Scientist: The target is the mitochondrial 10 kDa heat shock protein from Clupeocephala: MAFRKFLPMFDRVLVERLAAETVSRGGIMIPEKSQAKVLQATVVAVGPGSTNKDGKVIPVCVKVGDKVLLPEYGGTKVMLEDKDYFLFRDADILGKYVD

The starting antibody Fv, numbered sequentially along its heavy (H:) and light (L:) chains, is: VH: QVQLQESGPGLVKPSETLSLTCTVSGGSISSGAISLGWIRQPPGKGLEWIGSITASGSTYYNPSLKSRVTISVDTSKNQFSLKMNSMTAADTAVYYCARGPDSYNKQIYFGSLSPFGYWGQGTLVTVSS VL: QSALTQPPSVSGAPGQRVAISCTGSSANIGDDTSVHWYQQLPRTAPKLLIYGDDERASGVPDRFSGSQSGTSASLVITGLQPEDEADYFCQSWDDDLNGAVFGTGTKVTVL

Computed backbone of the complex, before any changes:
């Protein structure tokens, strides 16, 4: 049975990485091991935020739909139904692209 | 302000193929937990699910229609489409496209559990000689 | 094809409470599934009202509430208002059919 419901806890942010290049410019299939790790992602879900030492909830700094830049390391893979998502802490996201 | 708009012919002859396109504006169709669906409603009747495509690209079809239905996505145009072969008078209905919501109050519902959060206005398709 | 069973109609006076049942099976309503509810005003497209059994969609007043128990779900409208006169449909996913199923629909009449 696949999990189909998810709630990010605290200041965690669930993201979907943009698609990796699977075909080279010459039309040759790029094996998964050789594909560059995509650091750009779209925010899919956000947690309620963290609690500071005064007991106040500090909301996450991104919202659903934002395009973000991820760190090279870190994150936890979350499979929901048959698709991979990644969970990061708010503070570990490097930035968001603005339009 | 996510908006969905169905487009296609309002009149189809028996045995021909229905082709409808749903154009989504104000939001993406290719990200997150979003599912896309086609639902129809015969005049004065209830809602019948035709099929869906989930964010992973998996397609699901109503078993009673599966042999003649194809749903496809064109992410570059932010569109998805319905083709239904071998139309008959029984297929006369208002056809709706629908898309999952942008936000949830608490937990997120992915893929098959995703609700239909946005609907198009519907387009009447009449099958008549 | 399967459908979730709903009463054909319910009615109430303004300010009253009405409840709409949605009856399914273990394949489509249970602990691992979710029931969604749609409101369809006359001559308009359906609108998501309740999702995930009991969560209100954006902009939906709190007089609308949902619940699920066993193989059934319920939509309750308290403080019934004239604008609530509409058709209401439940919907779930049937794991045996690998497909969405809608309820038969309930017309709510405000007297």
């Amino acid at each position: 049975m696949a999990f189909r419901k998810f709630l990010p806890m605290f200041d965690r942010v669930l993201v979907e990485r943009l698609a990796a290049e699977t075909v080279s410019r010459g039309g040759i299939m790029i094996p998964e091991k050789s594909q560059a790790k995509v650091l750009q992602a779209t925010v899919v879900a956000v947690g309620p935020g963290s609690t500071n030492k005064d007991g106040k909830v500090i909301p996450v700094c991104v919202k659903v739909g934002d395009k973000v830049l991820l760190p090279e390391y870190g994150g936890t893979k979350v499979m929901l139904e048959d698709k991979d998502y990644f969970l990061f802490r708010d503070a570990d996201i490097l930035g968001k692209y603005v339009d | 302000q996510v908006q969905l708009q169905e487009s296609g012919p309002g009149l189809v002859k028996p045995s021909e193929t229905l082709s409808l396109t749903c154009t989504v504006s104000g939001g993406s169709i290719s990200s997150g937990a979003i599912s896309l669906g086609w639902i129809r409603q015969p005049p004065g009747k209830g809602l019948e699910w035709i099929g869906s495509i989930t964010a992973s690209g998996s397609t699901y079809y109503n078993p009673s229609l599966k042999s003649r239905v194809t749903i496809s996505v064109d992410t570059s145009k932010n569109q998805f489409s319905l083709k239904m072969n071998s139309m008959t008078a029984a297929d006369t209905a208002v056809y709706y496209c629908a898309r999952g919501p942008d936000s949830y109050n608490k937990q997120i519902y992915f893929g098959s559990l995703s609700p239909f959060g946005y609907w198009g206005q519907g387009t009447l398709v009449t099958v008549s000689s | 094809q399967s459908a979730l069973t709903q009463p054909p109609s319910v009615s109430g006076a303004p300010g009253q409470r009405v409840a709409i049942s949605c009856t399914g099976s273990s394949a489509n309503i249970g602990d691992d599934t979710s029931v969604h509810w749609y409101q369809q005003l006359p001559r308009t497209a359906p609108k998501l009202l309740i999702y995930g059994d009991d969560e209100r969609a954006s902009g939906v007043p709190d007089r609308f509430s949902g619940s699920q128990s066993g193989t059934s779900a319920s939509l309750v409208i308290t403080g019934l208002q004239p604008e609530d006169e509409a058709d209401y449909f439940c919907q779930s996913w049937d794991d045996d059919l690998n497909g969405a199923v809608f309820g038969t629909g309930t017309k709510v009449t405000v007297l």

All structures and binding changes here are computed predictions, not observations.

How does L:D95->R, in CDR-L3, alter recognition of the target?

Colleague: Predicted recognition worsens sharply. L:D95 forms a salt bridge with target R4, and arginine would replace that attraction with repulsion. That may be why the variant has no reliable bound structure.

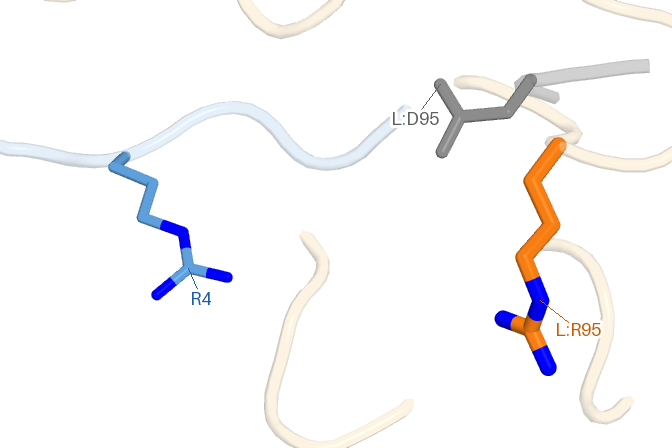
L:D95->R beside target R4, with the old side chain gray, the new one orange and the target blue. In every panel, a dashed line is a polar contact in that particular model; the text follows the consensus of the predictions, so the two can differ.

Scientist: Does L:W93->E, in the same loop, gain or lose affinity?

Colleague: It loses much of its predicted affinity, and its placement becomes uncertain. L:W93 only brushes target R4, so contacts don't explain this. Perhaps the large ring supports neighbouring loops as glutamate cannot.

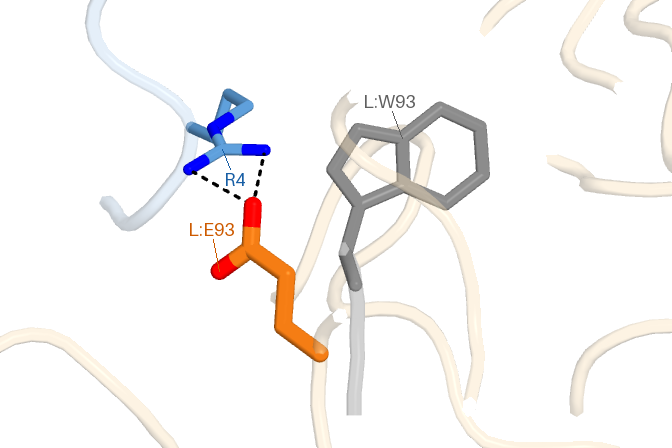
L:W93->E near target R4.

Scientist: Which way does binding move with H:A55->G in CDR-H2 and L:D32->P in CDR-L1?

Colleague: Upward: modelled binding improves, and this becomes the current lead. The backbone hydrogen bonds from H:A55 to target K83 and L:D32 to target R4 disappear, with proline just grazing R4 and K5. H:S56 also stops resting against target D82. However, H:S31 gains a hydrogen bond to target E16, and the H:A33 backbone gains one to target Y85. Flexible glycine and rigid proline may resettle the loops, but neither can be credited alone.

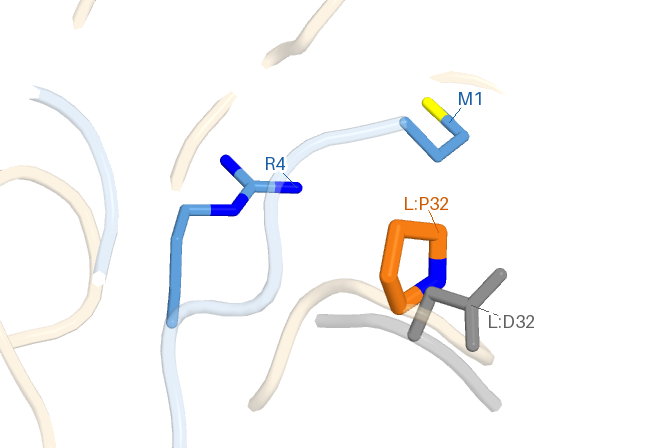
L:D32->P near target M1 and R4.

Scientist: Is binding increased, decreased or unchanged by H:I108->D in CDR-H3 with L:D95->Y?

Colleague: Greatly decreased in the prediction, with no dependable binding arrangement. H:I108 lies against target A45 and bonds backbone to backbone with target F6. Aspartate would put charge at that nonpolar contact, while tyrosine cannot keep the salt bridge to target R4. Either could be responsible.

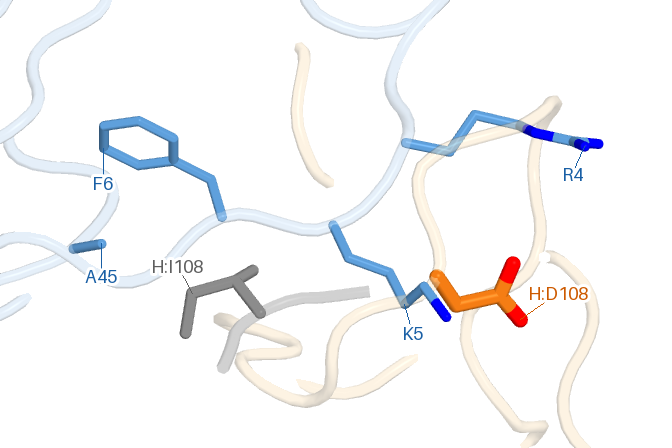
H:I108->D overlaid on the earlier design's pose, with target R4, K5, F6 and A45.

Scientist: What do H:S56->T in CDR-H2 and H:L113->I in CDR-H3 do?

Colleague: They severely erode predicted binding. Threonine leans on target K83, which serine scarcely reaches, isoleucine keeps leucine's contacts with target R4 and K5, and L:S34 gains a hydrogen bond to K5. These contacts don't account for the loss. Both new residues branch close to the backbone, which might strain their loops.

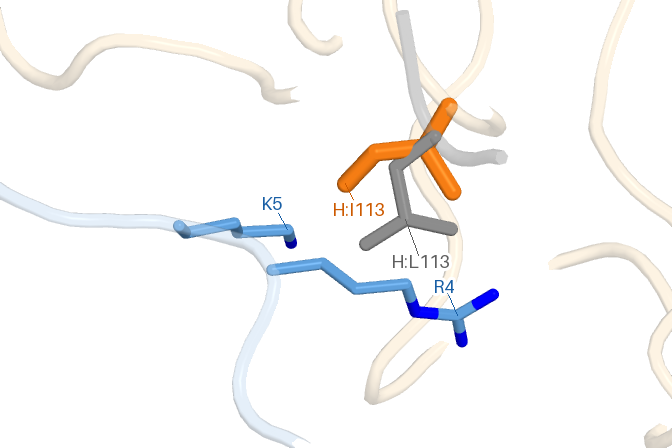
H:L113->I beside target R4 and K5.

Scientist: How does recognition respond to H:P115->L in CDR-H3 with L:S34->D in CDR-L1?

Colleague: Modelled recognition is far worse, and the complex is uncertain. L:S34 lightly touches target K5, so an acid there looks reasonable. H:P115 has no lasting target contact, but may hold its loop in shape. The two effects can't be separated.

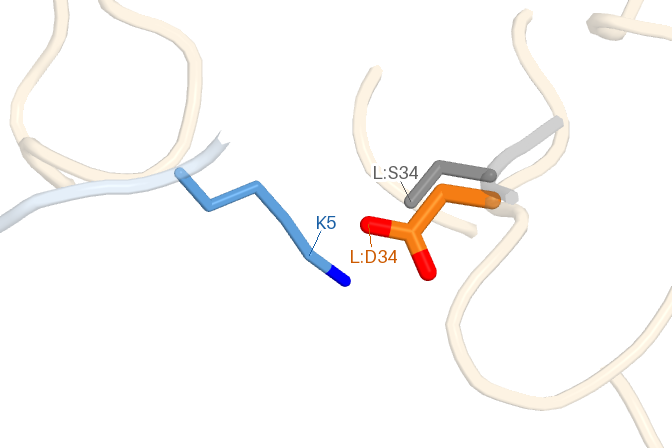
L:S34->D overlaid on the earlier design's pose, near target K5.

Scientist: Does H:K106->R in CDR-H3 with L:D31->S in CDR-L1 gain or lose affinity against the current lead?

Colleague: It loses predicted affinity. Arginine skims target L7 just as lysine does, while serine gives up aspartate's slight contact with target K5. Removing a negative charge near that lysine is a plausible cause, though unproven.

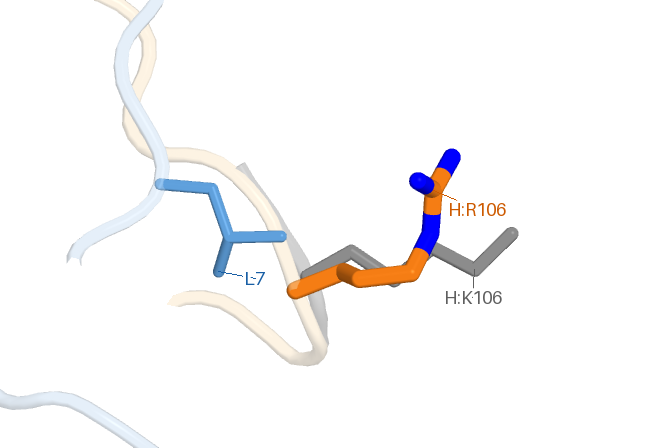
H:K106->R near target L7.

Scientist: In which direction does H:L113->Q move binding?

Colleague: Steeply downward in the prediction, leaving no trustworthy placement. Leucine rests against target R4 and K5, whose side chains have long hydrocarbon stems. Polar glutamine probably suits that surface less well.

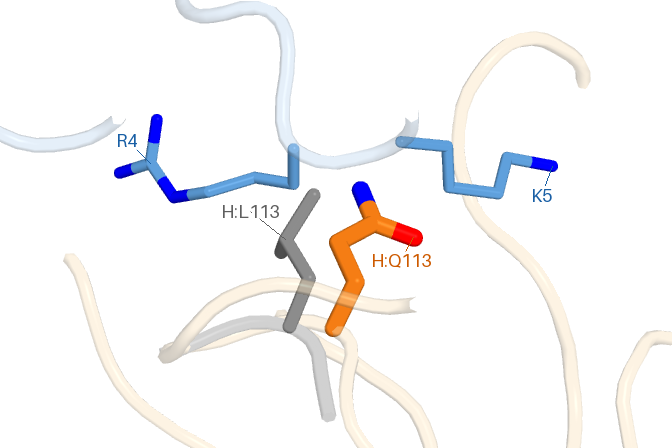
H:L113->Q beside target R4 and K5.

Scientist: How would you classify H:S30->Q, in CDR-H1?

Colleague: Predicted binding is essentially unchanged, so the current lead stays. Neither residue makes steady contact with the target, which probably explains the tolerance.

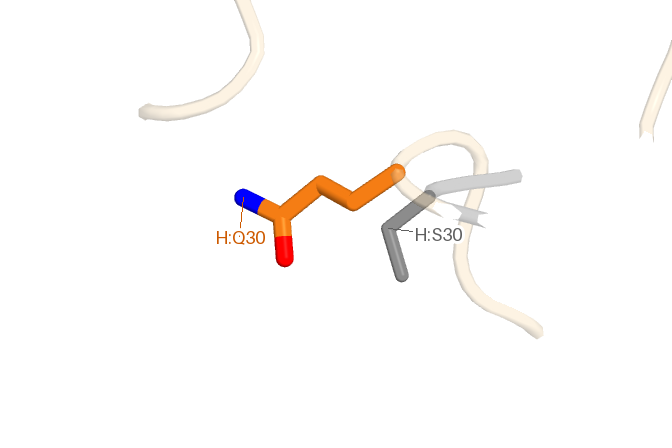
H:S30->Q, with no target residue close enough to draw.

Scientist: And what does H:S31->N, next door, do?

Colleague: It leaves modelled binding about as it is, and isn't kept. Serine's hydrogen bond to target E16 gives way to glancing contacts with E16, V43 and V44. That bond seems dispensable, or the new contacts compensate.

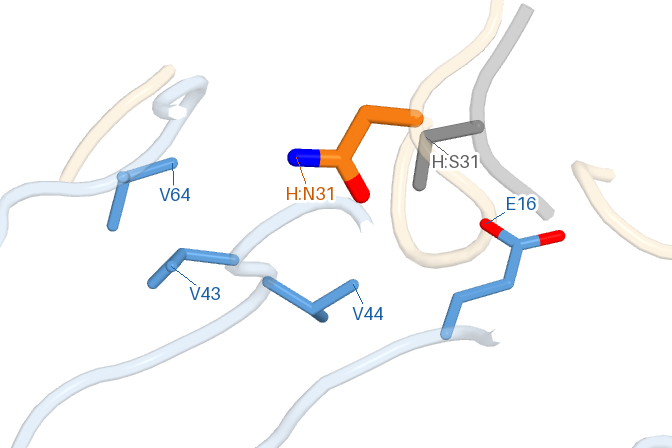
H:S31->N with target E16, V43, V44 and V64.

Scientist: How does H:F110->Y, in CDR-H3, alter recognition?

Colleague: Predicted recognition deteriorates badly, with no convincing bound structure. Phenylalanine nestles among target R4, L14, V44, L80 and Y85, and its backbone bonds to that of R4. Tyrosine adds only a hydroxyl, so this largely hydrophobic pocket probably lacks either room or a bonding partner for it.

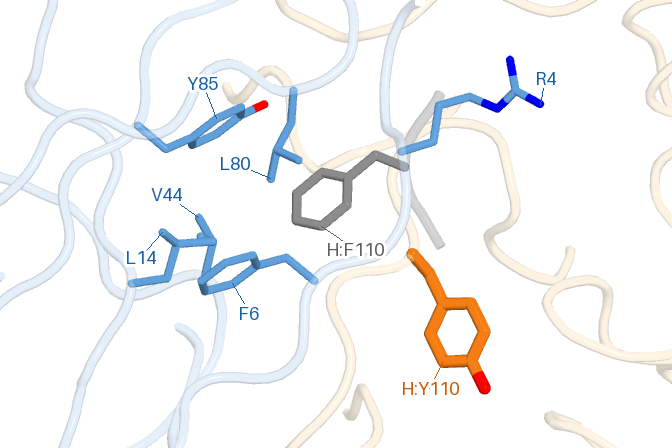
H:F110->Y among target R4, F6, L14, V44, L80 and Y85.

Scientist: Does H:D102->W, in that loop, gain or lose affinity?

Colleague: Its computed affinity falls steeply, and where it sits becomes unclear. Aspartate's faint contact with target V64 doesn't explain that. Tryptophan's bulk may disturb the loop.

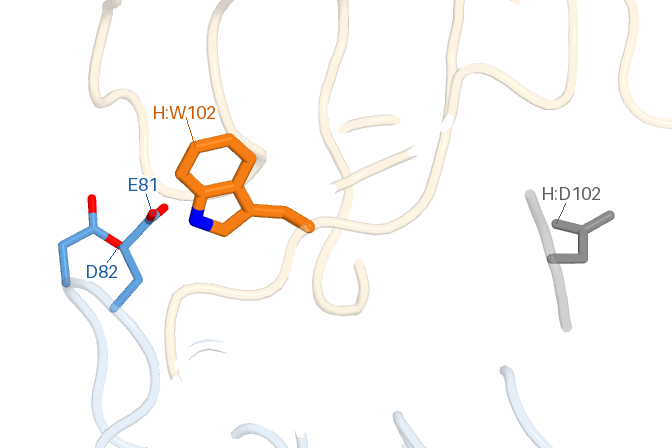
H:D102->W overlaid on the earlier design's pose, with target E81 and D82.

Scientist: Which way does binding go with H:I108->Y and H:G111->A, both in CDR-H3?

Colleague: Far downward in the prediction, without a reliable complex. Tyrosine may be too large for isoleucine's place against target A45. Glycine only grazes target E81, but may allow a backbone turn that alanine resists. Either could displace H:F110, which lies between them.

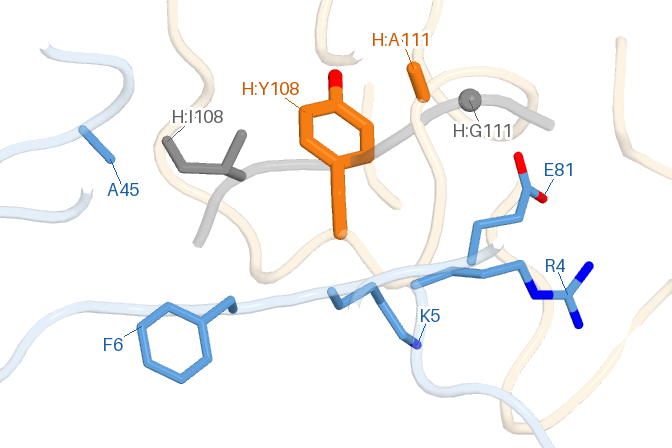
H:I108->Y and H:G111->A overlaid on the earlier design's pose, with target R4, K5, F6, A45 and E81.

Scientist: Is binding increased, decreased or unchanged by H:Q107->N, also in CDR-H3?

Colleague: Predicted binding is greatly decreased. Glutamine lies against target L7, whereas asparagine only brushes F6 and L7. The amide is retained but the chain is a carbon shorter, so reach seems to matter.

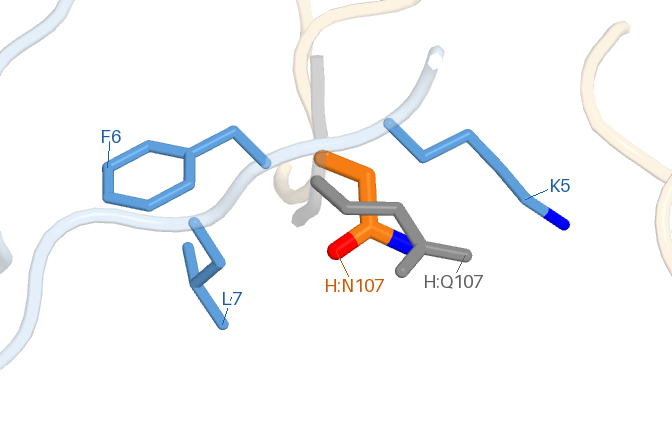
H:Q107->N beside target K5, F6 and L7.

Scientist: What does H:I108->V do?

Colleague: It boosts predicted binding and becomes the current lead. Valine keeps both the backbone bond to target F6 and the contact with target A45, so its own contacts don't explain the gain. A smaller, still nonpolar, branched side chain may let the loop seat more comfortably.

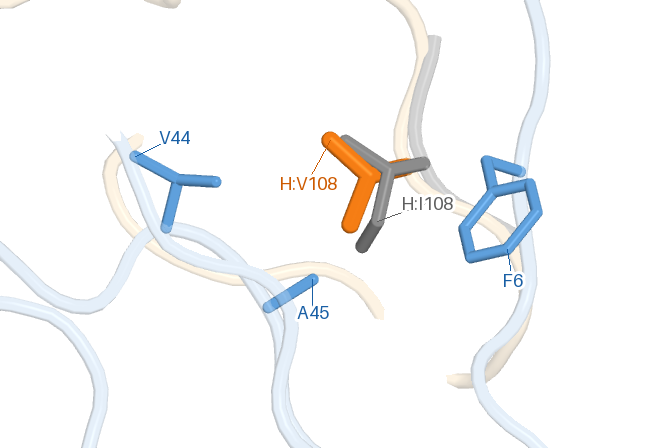
H:I108->V with target F6, V44 and A45.

Scientist: Which design is best overall?

Colleague: The one carrying H:A55->G, L:D32->P and H:I108->V. It has a confidently modelled interface and is predicted to bind far better than the start. Its sequence is: VH: QVQLQESGPGLVKPSETLSLTCTVSGGSISSGAISLGWIRQPPGKGLEWIGSITGSGSTYYNPSLKSRVTISVDTSKNQFSLKMNSMTAADTAVYYCARGPDSYNKQVYFGSLSPFGYWGQGTLVTVSS VL: QSALTQPPSVSGAPGQRVAISCTGSSANIGDPTSVHWYQQLPRTAPKLLIYGDDERASGVPDRFSGSQSGTSASLVITGLQPEDEADYFCQSWDDDLNGAVFGTGTKVTVL

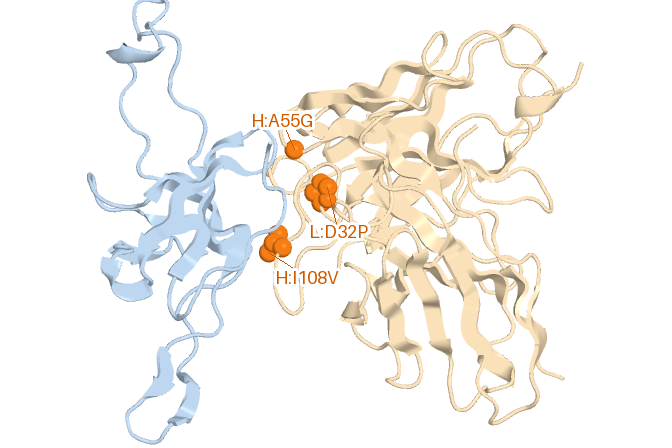
The final complex, with the target pale blue, the binder pale orange and side chains that differ from the start as orange spheres.

Scientist: So what does this target want from a binder?

Colleague: The predictions favor a CDR-H3 that pairs backbone to backbone with target R4 and F6. They favor phenylalanine at H:110 for the hydrophobic pocket, small nonpolar valine at H:108 against target A45, and glutamine's length at H:107 against target F6 and L7. H:Y109 lies along target K5, and leucine suits H:113 beside target R4 and K5.

Around that core, acidic L:D95 and L:D31 form salt bridges with target R4 and K5 respectively. Serine hydroxyls bond to the target's acids: H:S112 to E81, H:S56 and H:S58 to D82, and H:S31 to E16, though asparagine is tolerated there.

The predictions argue against a hydroxyl at H:110, a shorter H:107, a polar H:113 and positive charge at L:95. Charge or bulk at H:108 is suspect, but appears only in paired changes. Even L:W93 and H:D102, which hardly meet the target, call for caution, since they may support the loops that do.